# A helical minibinder against a Phenylobacterium nitroreductase family protein

The starting design was a 63-residue, three-helix minibinder that lay with its second helix across a largely hydrophobic surface of the target, a nitroreductase family protein from Phenylobacterium sp. All structures and changes in binding described here were computed, and none was measured in the laboratory.

Target sequence: MTFIGELVEIPRGRAPQGVLGLERLLRPSAEGRGFSGRAVSLETLEELHALMAVGPGMTGASPTRVLFVTSPSAKARLARRLAPRTRDAAVLAPACAVVGYDRQFAEQLIAFVGDGVGGESCFDRPGTLKATAMRNSVLQGAYLALSARALGLDAAFLHGFDGVAVAAEFFRDPGVSAIFVAALGYPLEPAG

Starting design: MTVKEKTEELSEEVEKKILELMKKGEPSERLLIIYALLSNILKYGKFTEEVDKIVEELKKYVN

Predicted starting complex, target first:
């Protein structure tokens, strides 16, 4: 029984089976420079997205959004939105992911539920709903990282970007903010 | 302390560290993976002796 099968099942709601798999799963981060030149196929990105969709979410009023950026020109546009020290990772990686969330989540949820939501529910207060939306966005980034590892990929998280500006360009939606940008690729295999 | 309580405490600690690193613009792939694992255990898991071992092992990777 190989751990690879267990890794694929983890994002589908199963606990890891066995401690040995944790060492492979938690191998040191690539930190933006550990990718091989191997291409990441569209089919692999579709499976990654499907595994991420197993993760937690709010009711349908505030979906987390994910976009994969694969063409050299799109990666170059994305890189210009990043801090200089992380731009090379975005350009050189075979793919990037942008994870966004709907900034107006509280207003959309209140309108959907109407005035009938009473008491001390987290959905009654815009600040509380924003905190819930932030936690769900962090979890979606977490599931990106875990699901990438389940498919043999690393997700190097990049920074130094304006989340509203990135979302305006890539999601074309002013109500969305990007919370994570990740370079995706297969890790370099060390020569043993 | 129960396995569930241990898992909840570690999950809260990891979440705080993730948020601190995100404020610095330095998100951690490792901590995000650990957070996903702990969240998965809390949502879907049975809090068995095997899960206790996994949670204890995960602590070694959290600074």
């Amino acid at each position: 029984m190989t751990f690879i099968g267990e890794l694929v099942e983890i994002p589908r709601g199963r606990a890891p089976q066995g401690v040995l798999g944790l060492e492979r799963l938690l191998r040191p981060s690539a930190e933006g420079r550990g990718f091989s030149g191997r291409a990441v196929s569209l089919e692999t990105l579709e499976e990654l997205h499907a595994l991420m969709a197993v993760g937690p979410g709010m009711t349908g009023a505030s979906p987390t959004r994910v976009l994969f950026v694969t063409s050299p020109s799109a990666k170059a546009r994305l890189a210009r939105r990043l801090a200089p020290r992380t731009r090379d990772a975005a350009v050189l990686a075979p793919a990037c992911a942008v994870v966004g969330y709907d900034r107006q989540f509280a207003e959309q949820l209140i309108a959907f539920v109407g005035d009938g939501v009473g008491g001390e529910s987290c959905f009654d207060r815009p600040g509380t709903l924003k905190a819930t939306a932030m936690r769900n966005s962090v979890l979606q980034g977490a599931y990106l990282a875990l699901s990438a590892r389940a498919l043999g990929l690393d997700a190097a998280f990049l920074h130094g970007f304006d989340g509203v500006a990135v979302a305006a360009e890539f999601f074309r939606d002013p109500g969305v903010s990007a919370i994570f940008v990740a370079a995706l690729g297969y890790p370099l295999e060390p020569a043993g | 302390m129960t396995v569930k309580e241990k898992t909840e405490e570690l999950s809260e600690e990891v979440e705080k560290k993730i948020l601190e690193l995100m404020k610095k613009g330095e998100p951690s792939e490792r901590l995000l993976i650990i957070y996903a694992l702990l969240s998965n255990i809390l949502k879907y898991g049975k809090f068995t002796e095997e899960v206790d071992k996994i949670v204890e092992e995960l602590k070694k990777y959290v600074n």

Binder helix 2 presented L32, I33, Y35, A36 and L37 to the target helix running from V138 to R149, with further contacts to target L25, L26, F157 and F180. At one end of this nonpolar stretch, binder E29 formed a salt bridge with target R149 and a hydrogen bond with target S29. At the other, binder N40 hydrogen-bonded to target Y143 and to the backbone of target I10 and R14.

Binder M22, in helix 1, rested against target V138, I179 and F180, and the backbone of G25 in the following loop hydrogen-bonded to target H159. Binder helix 3 covered target P16, V19, L22 and L26.

All mutations were made in the binder. Each trial was built on and compared with the best design so far, termed the reference.

## The C-terminal end of helix 2

In trial 1, K43R raised predicted affinity. The lysine had only grazed target P56, whereas the arginine lay against it. Arginine keeps the positive charge but ends in a broad, flat group, which may cover a proline ring more effectively. Elsewhere, binder I18 gained contact with target V138, and binder N40 exchanged its hydrogen bond to the backbone of target I10 for one to L7, so the benefit need not have been purely local. The K43R design became the reference.

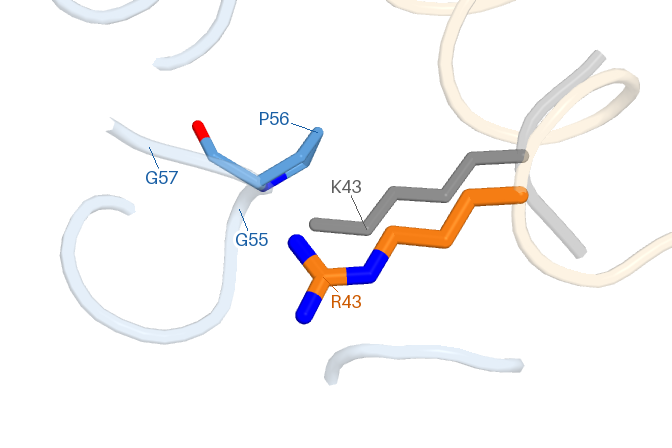
K43R beside target G55, P56 and G57, with the old side chain in gray, the new one in orange and target residues in blue, as in all close-ups. These views use one predicted model apiece and draw its polar contacts as dashes; the description keeps to bonds found in a majority of the models.

Trial 2 tested Y44R, and predicted affinity was essentially unchanged. The tyrosine had rested on target I10 and P11, while the arginine lay along target E6 and hydrogen-bonded to its backbone. Binder R43 also lost its contact with target P56. The new polar interaction apparently offset the lost packing without exceeding it, and Y44 was retained.

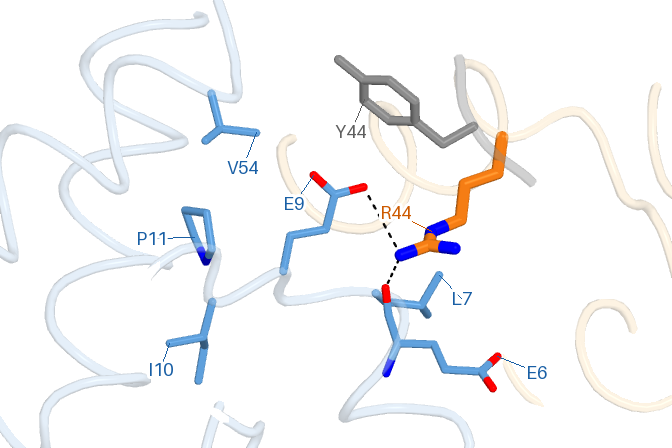
Y44R with target E6, L7, E9, I10, P11 and V54.

## The N-terminal end of helix 2

E29W, in trial 3, was a far poorer predicted binder. The glutamate had hydrogen-bonded to target S29 and touched F157. The tryptophan spread over target S29, A145, A148, R149, A155 and F157, but the hydrogen bond was gone. At the opposite end of the helix, binder N40, I41 and Y44 lost interactions with target L7 and I10. A carboxylate probably suited this partly polar site near target R149 better than a bulky ring, despite the ring's wider contact.

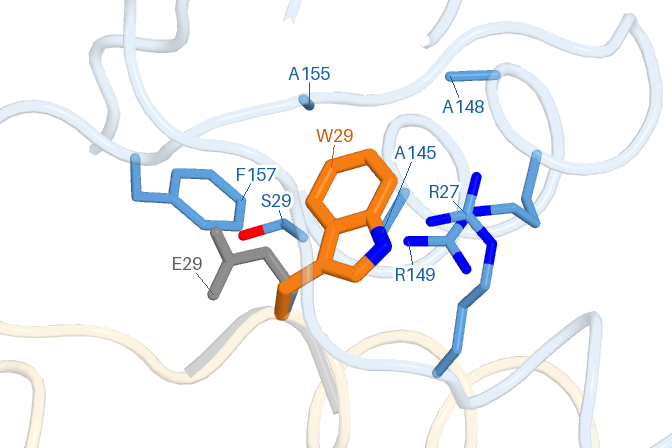
E29W with target S29, A145, A148, R149, A155 and F157.

With L32V in trial 4, predicted affinity fell sharply. The leucine had reached target A142, F157 and F180. The shorter valine kept A142 and F157 and touched V138, but no longer reached F180. Binder A36 also lost its packing against target A142 and Y143, and binder Y35 lost A142. New contacts between the binder loop and target H159 did not compensate. Leucine's length and shape seemed to help seat the middle of the helix.

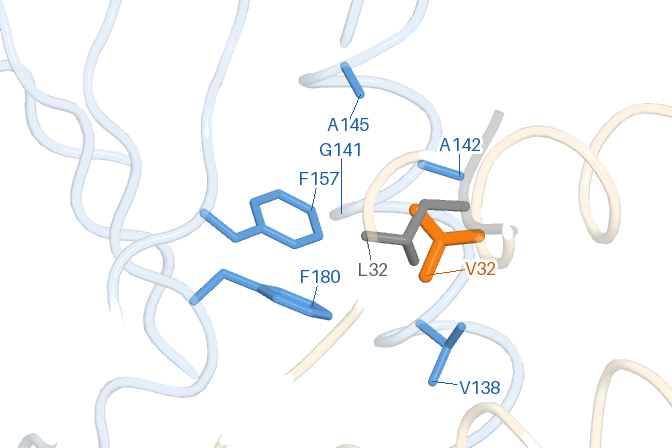
L32V with target V138, A142, F157 and F180.

## The flanking helices and the first loop

The predicted effect of L19Y in trial 5 was negative. This helix 1 leucine had contacted target M134, and the tyrosine lay against target V138 instead. Neighbouring binder I18 lost its own contact with V138, and binder N40 and I41 lost their interactions with target L7. The larger ring may have displaced existing packing rather than adding to it.

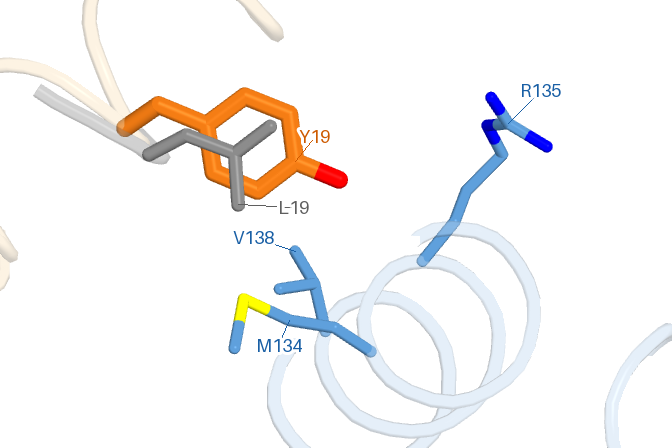
L19Y with target M134, R135 and V138.

Trial 6 introduced E50D into helix 3, and the modelled interface deteriorated severely. The glutamate had made only marginal contact with target F3, and the aspartate had no consistent partner. Binder N40, I41 and Y44 again lost interactions with target L7 and I10. The contacts of position 50 itself did not explain so large a change. Aspartate is less favorable in helices than glutamate, so an effect on the binder's own structure was possible.

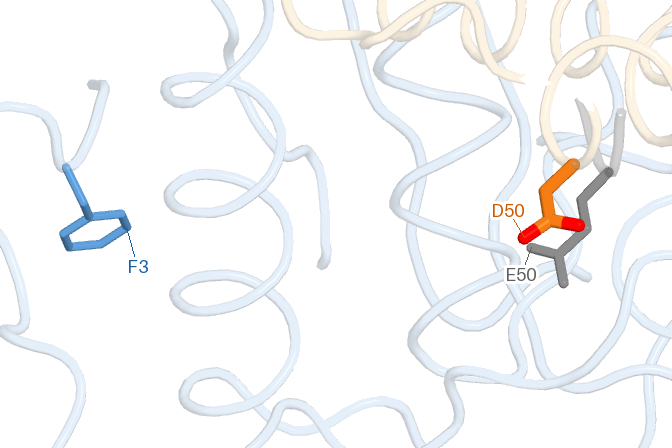
E50D with target F3.

In trial 7, G25A lowered predicted affinity greatly. The glycine, in the loop between helices 1 and 2, had been in slight contact with target H159 in the reference. The variant could not be placed reliably on the target, so no new contacts could be assigned. Glycine can adopt backbone angles that are costly for other residues, and the turn may have depended on that freedom.

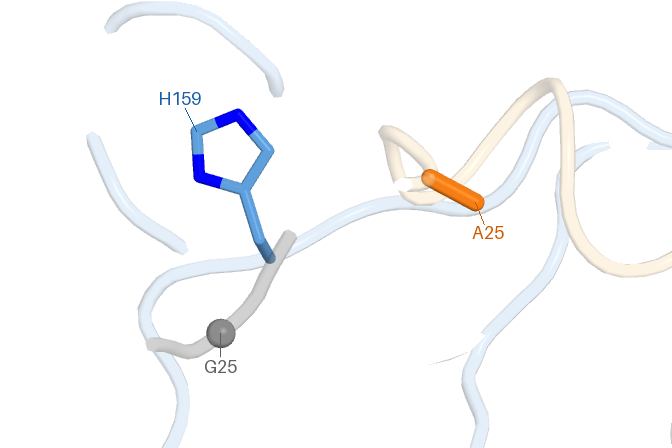
G25A near target H159, with the variant laid onto the earlier design's pose.

## Along the face of helix 2

A36L, tested in trial 8, had a strongly negative predicted effect. The alanine had nestled against target A142, Y143 and L146, and its backbone had hydrogen-bonded to Y143. With leucine, no dependable binding arrangement emerged. The two helices approached closely here, and there was probably little room for more than a methyl group.

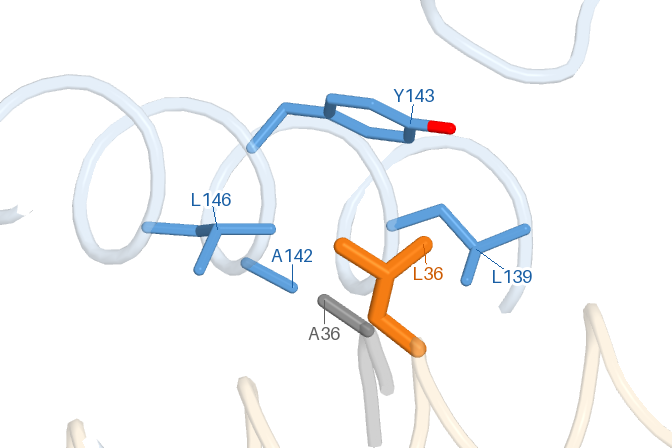
A36L with target L139, A142, Y143 and L146.

Predicted affinity was much lower with R30M in trial 9. Both arginine and methionine merely brushed target L26, so direct contacts did not account for the result. The losses lay farther away, where binder Y44 left target I10 and binder V51 and I54 left target F3. The arginine's charge or hydrogen-bonding capacity may have helped to position the binder, though this remained uncertain.

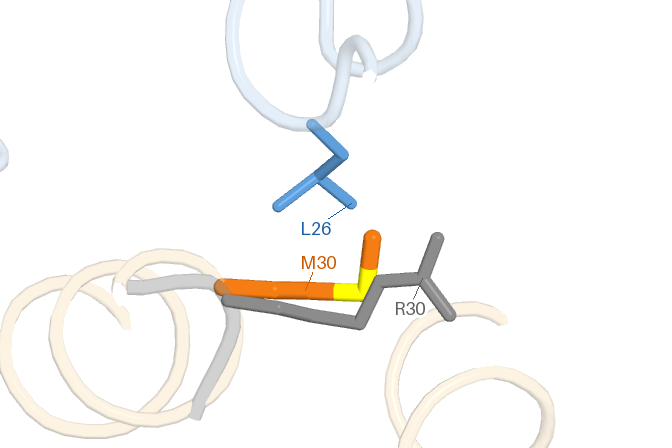
R30M with target L26.

Trial 10 made the mutation N40L, which gave a much poorer predicted binder. The asparagine had hydrogen-bonded to target Y143 and to the backbone of target L7, while also touching P11 and Y143. Leucine retained only the nonpolar contact with Y143, and binder I18, I41 and Y44 lost target contacts as well. Because the two side chains are similar in size, the loss of the polar amide was the likely cause.

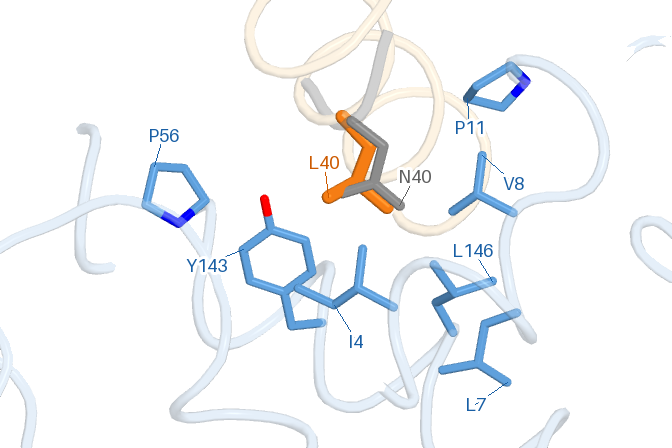
N40L with target L7, P11, P56, Y143 and L146.

In trial 11, A36W caused a steep fall in predicted affinity. The close fit of alanine against target A142, Y143 and L146 gave way to a complex whose arrangement was too uncertain to interpret. Together with A36L, this suggested that the site excluded larger side chains, whether aliphatic or aromatic.

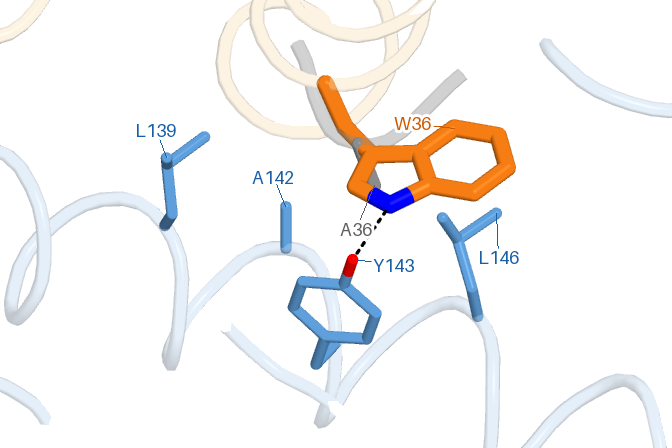
A36W with target L139, A142, Y143 and L146.

The modelled interface deteriorated greatly with L32F in trial 12. Leucine had fitted among target A142, F157 and F180, but the phenylalanine variant had no well-defined position on the target. Although the site was lined with aromatic residues, another rigid ring was probably too large for it. With both valine and phenylalanine faring badly, the position appeared to select for size and shape as well as hydrophobicity.

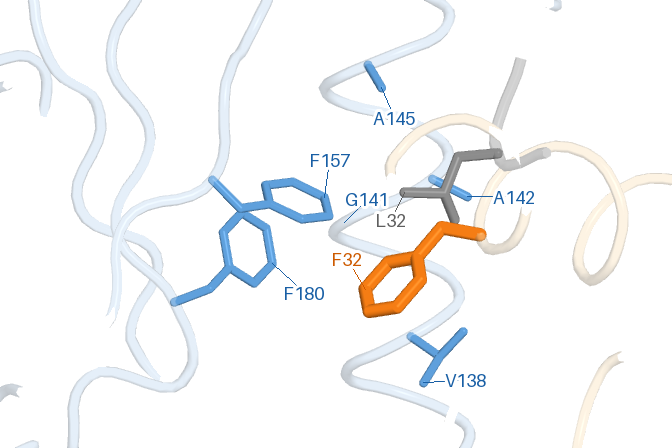
L32F with target V138, A142, F157 and F180.

With S39D in trial 13, predicted affinity rose sharply. The serine had made only glancing contact with target P56, L139 and Y143. The aspartate formed a salt bridge with target R135, hydrogen-bonded to Y143 and sat against L139 and Y143. Its carboxylate thus engaged a positive charge and a hydrogen-bond donor, a plausible source of the gain.

The binder also shifted on the target. In helix 1, K16 reached target F123, and L19 reached target F112 and F123. These contacts may have contributed, and they came at the expense of those between binder E29 and target F157, binder L32 and target F180, and binder N40 and the backbone of target L7. The K43R+S39D design became the reference.

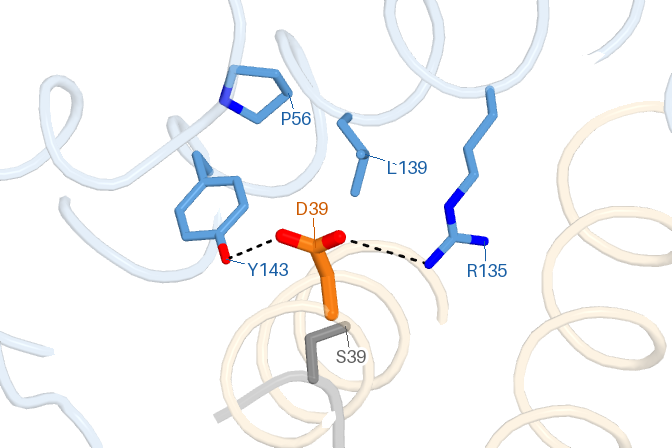
S39D with target P56, R135, L139 and Y143.

Y35H, in trial 14, was a poorer predicted binder. The tyrosine had covered target V138, L139 and A142, whereas the smaller, more polar histidine kept only L139 and A142. In helix 1, binder K16, I18 and L19 lost contact with target F123, V138 and F112, respectively, although binder M22 gained V138 and I179. The larger ring was probably the better cover for this nonpolar patch.

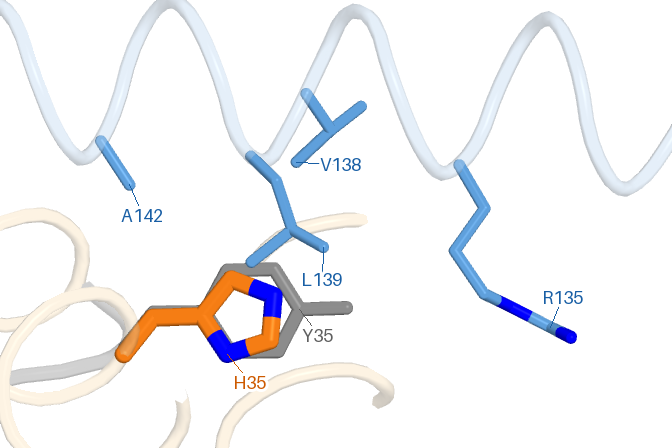
Y35H with target R135, V138, L139 and A142.

## Side chains across the three helices

Trial 15 placed M22F in helix 1, and predicted affinity fell. The methionine had contacted target L109, V113 and F180, while the phenylalanine kept V113 and F180 but missed L109. Binder K23 gained target V113, but binder K16, I18 and L19 each lost a hydrophobic partner. A flexible, unbranched side chain may have followed this surface more closely than a ring could.

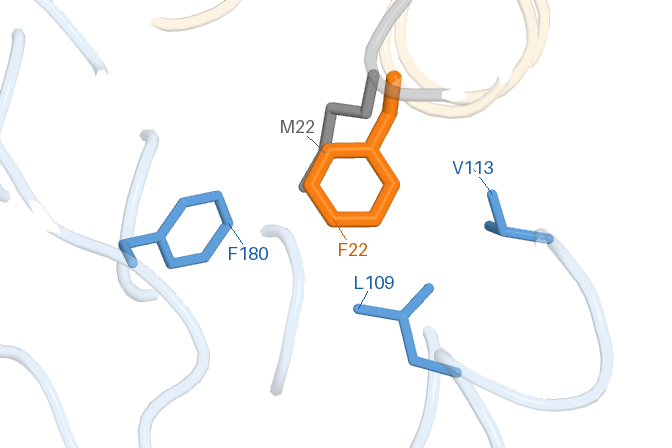
M22F with target L109, V113 and F180.

The predicted effect of D39H in trial 16 was negative. Histidine preserved the aspartate's contacts with target L139 and Y143, including the hydrogen bond, but formed no salt bridge with target R135. The binder moved, and helix 1 lost contacts with target F112 and F123. Since both serine and histidine were inferior to aspartate, the negative charge seemed to matter beyond simply filling the site or bonding to Y143.

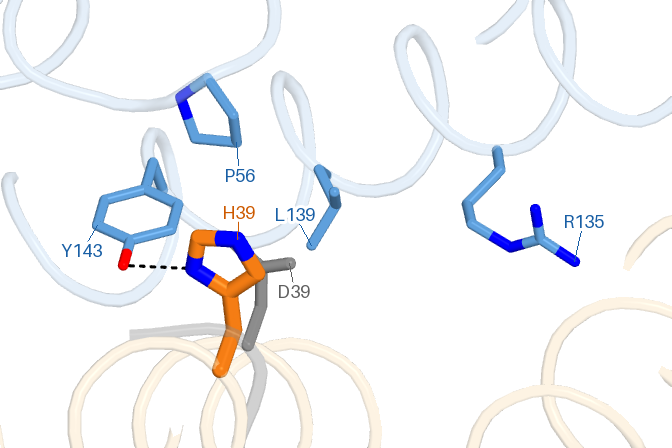
D39H with target P56, R135, L139 and Y143.

In trial 17, the modelled interface deteriorated with M22V. Of the methionine's partners, valine kept target F180 but lost L109 and V113, touching I179 instead. The binder slid into a position where K16 and L19 no longer met target F123 and L19 no longer met target F112. New contacts, including one between binder E15 and target R135, did not make up the difference. Neither replacement at position 22 reached target L109, consistent with a need for methionine's length and flexibility.

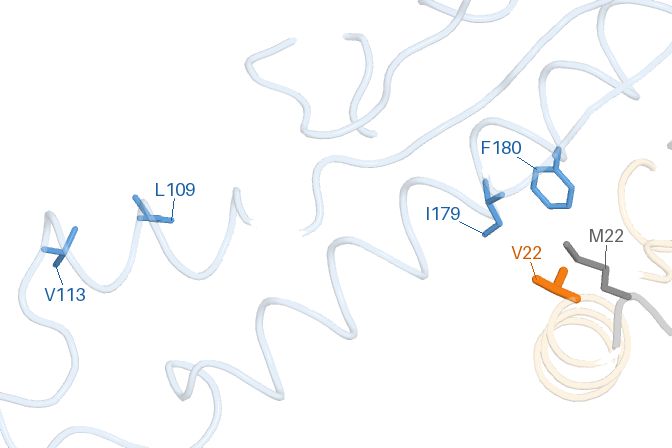
M22V with target L109, V113, I179 and F180.

Y61A, in trial 18, left predicted affinity about the same. The tyrosine, near the end of helix 3, had lain against target L26, which the alanine scarcely reached. Binder E57 also lost contact with target L22, and binder E29 with target D154. This peripheral packing apparently contributed little, and the reference kept Y61.

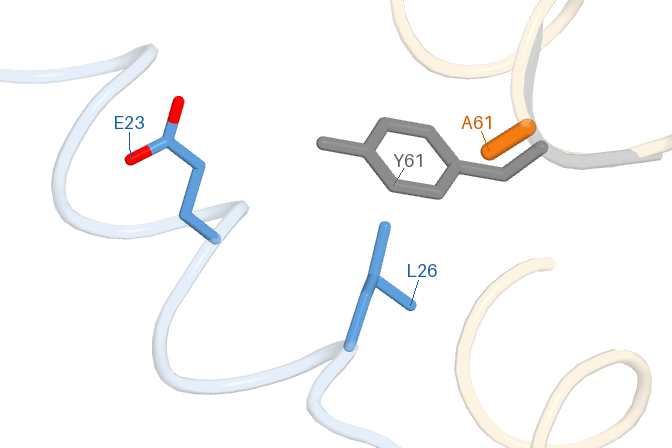
Y61A with target E23 and L26.

## The complete interface

The best design was K43R+S39D. It was a far better predicted binder than the starting design, and its interface was modelled with confidence.

Final design: MTVKEKTEELSEEVEKKILELMKKGEPSERLLIIYALLDNILRYGKFTEEVDKIVEELKKYVN

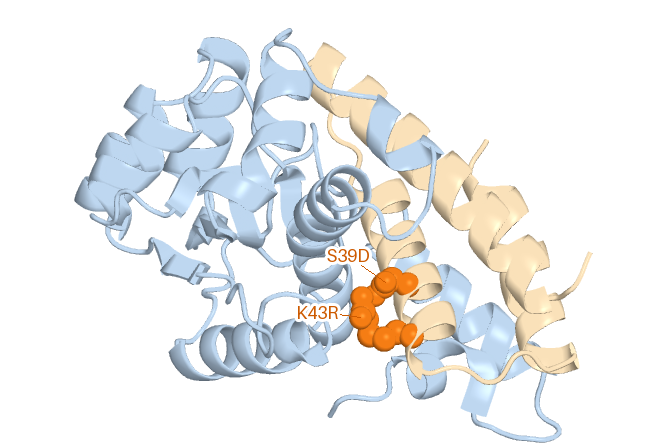
The whole final complex, with the target in pale blue, the binder in pale orange and the side chains that differ from the start as orange spheres.

The predictions favored a closely fitted hydrophobic core on binder helix 2: leucine at 32 against target A142 and F157, tyrosine at 35 over target V138 and L139, and a small alanine at 36 against target A142, Y143 and L146. Binder I33 and L37 extended this core but were not varied. On helix 1, leucine was preferred at 19, beside target F112 and F123, and flexible methionine at 22, among target L109, V113 and F180.

Around the core, the predictions favored specific polar side chains on the binder: glutamate at 29 by target S29 and R149, aspartate at 39 by target R135 and Y143, asparagine at 40 by target Y143, and arginine at 43 over target P56. They also favored keeping binder G25, R30 and E50, for reasons that direct contacts did not establish. Positions 44 and 61 tolerated the one substitution tried at each.

The changes to avoid, on this computed evidence, were added bulk at binder positions 25, 32 and 36, smaller side chains at 22, 32 and 35, aromatic rings at 19 and 22, nonpolar replacements at 29, 30 and 40, and loss of the negative charge at 39.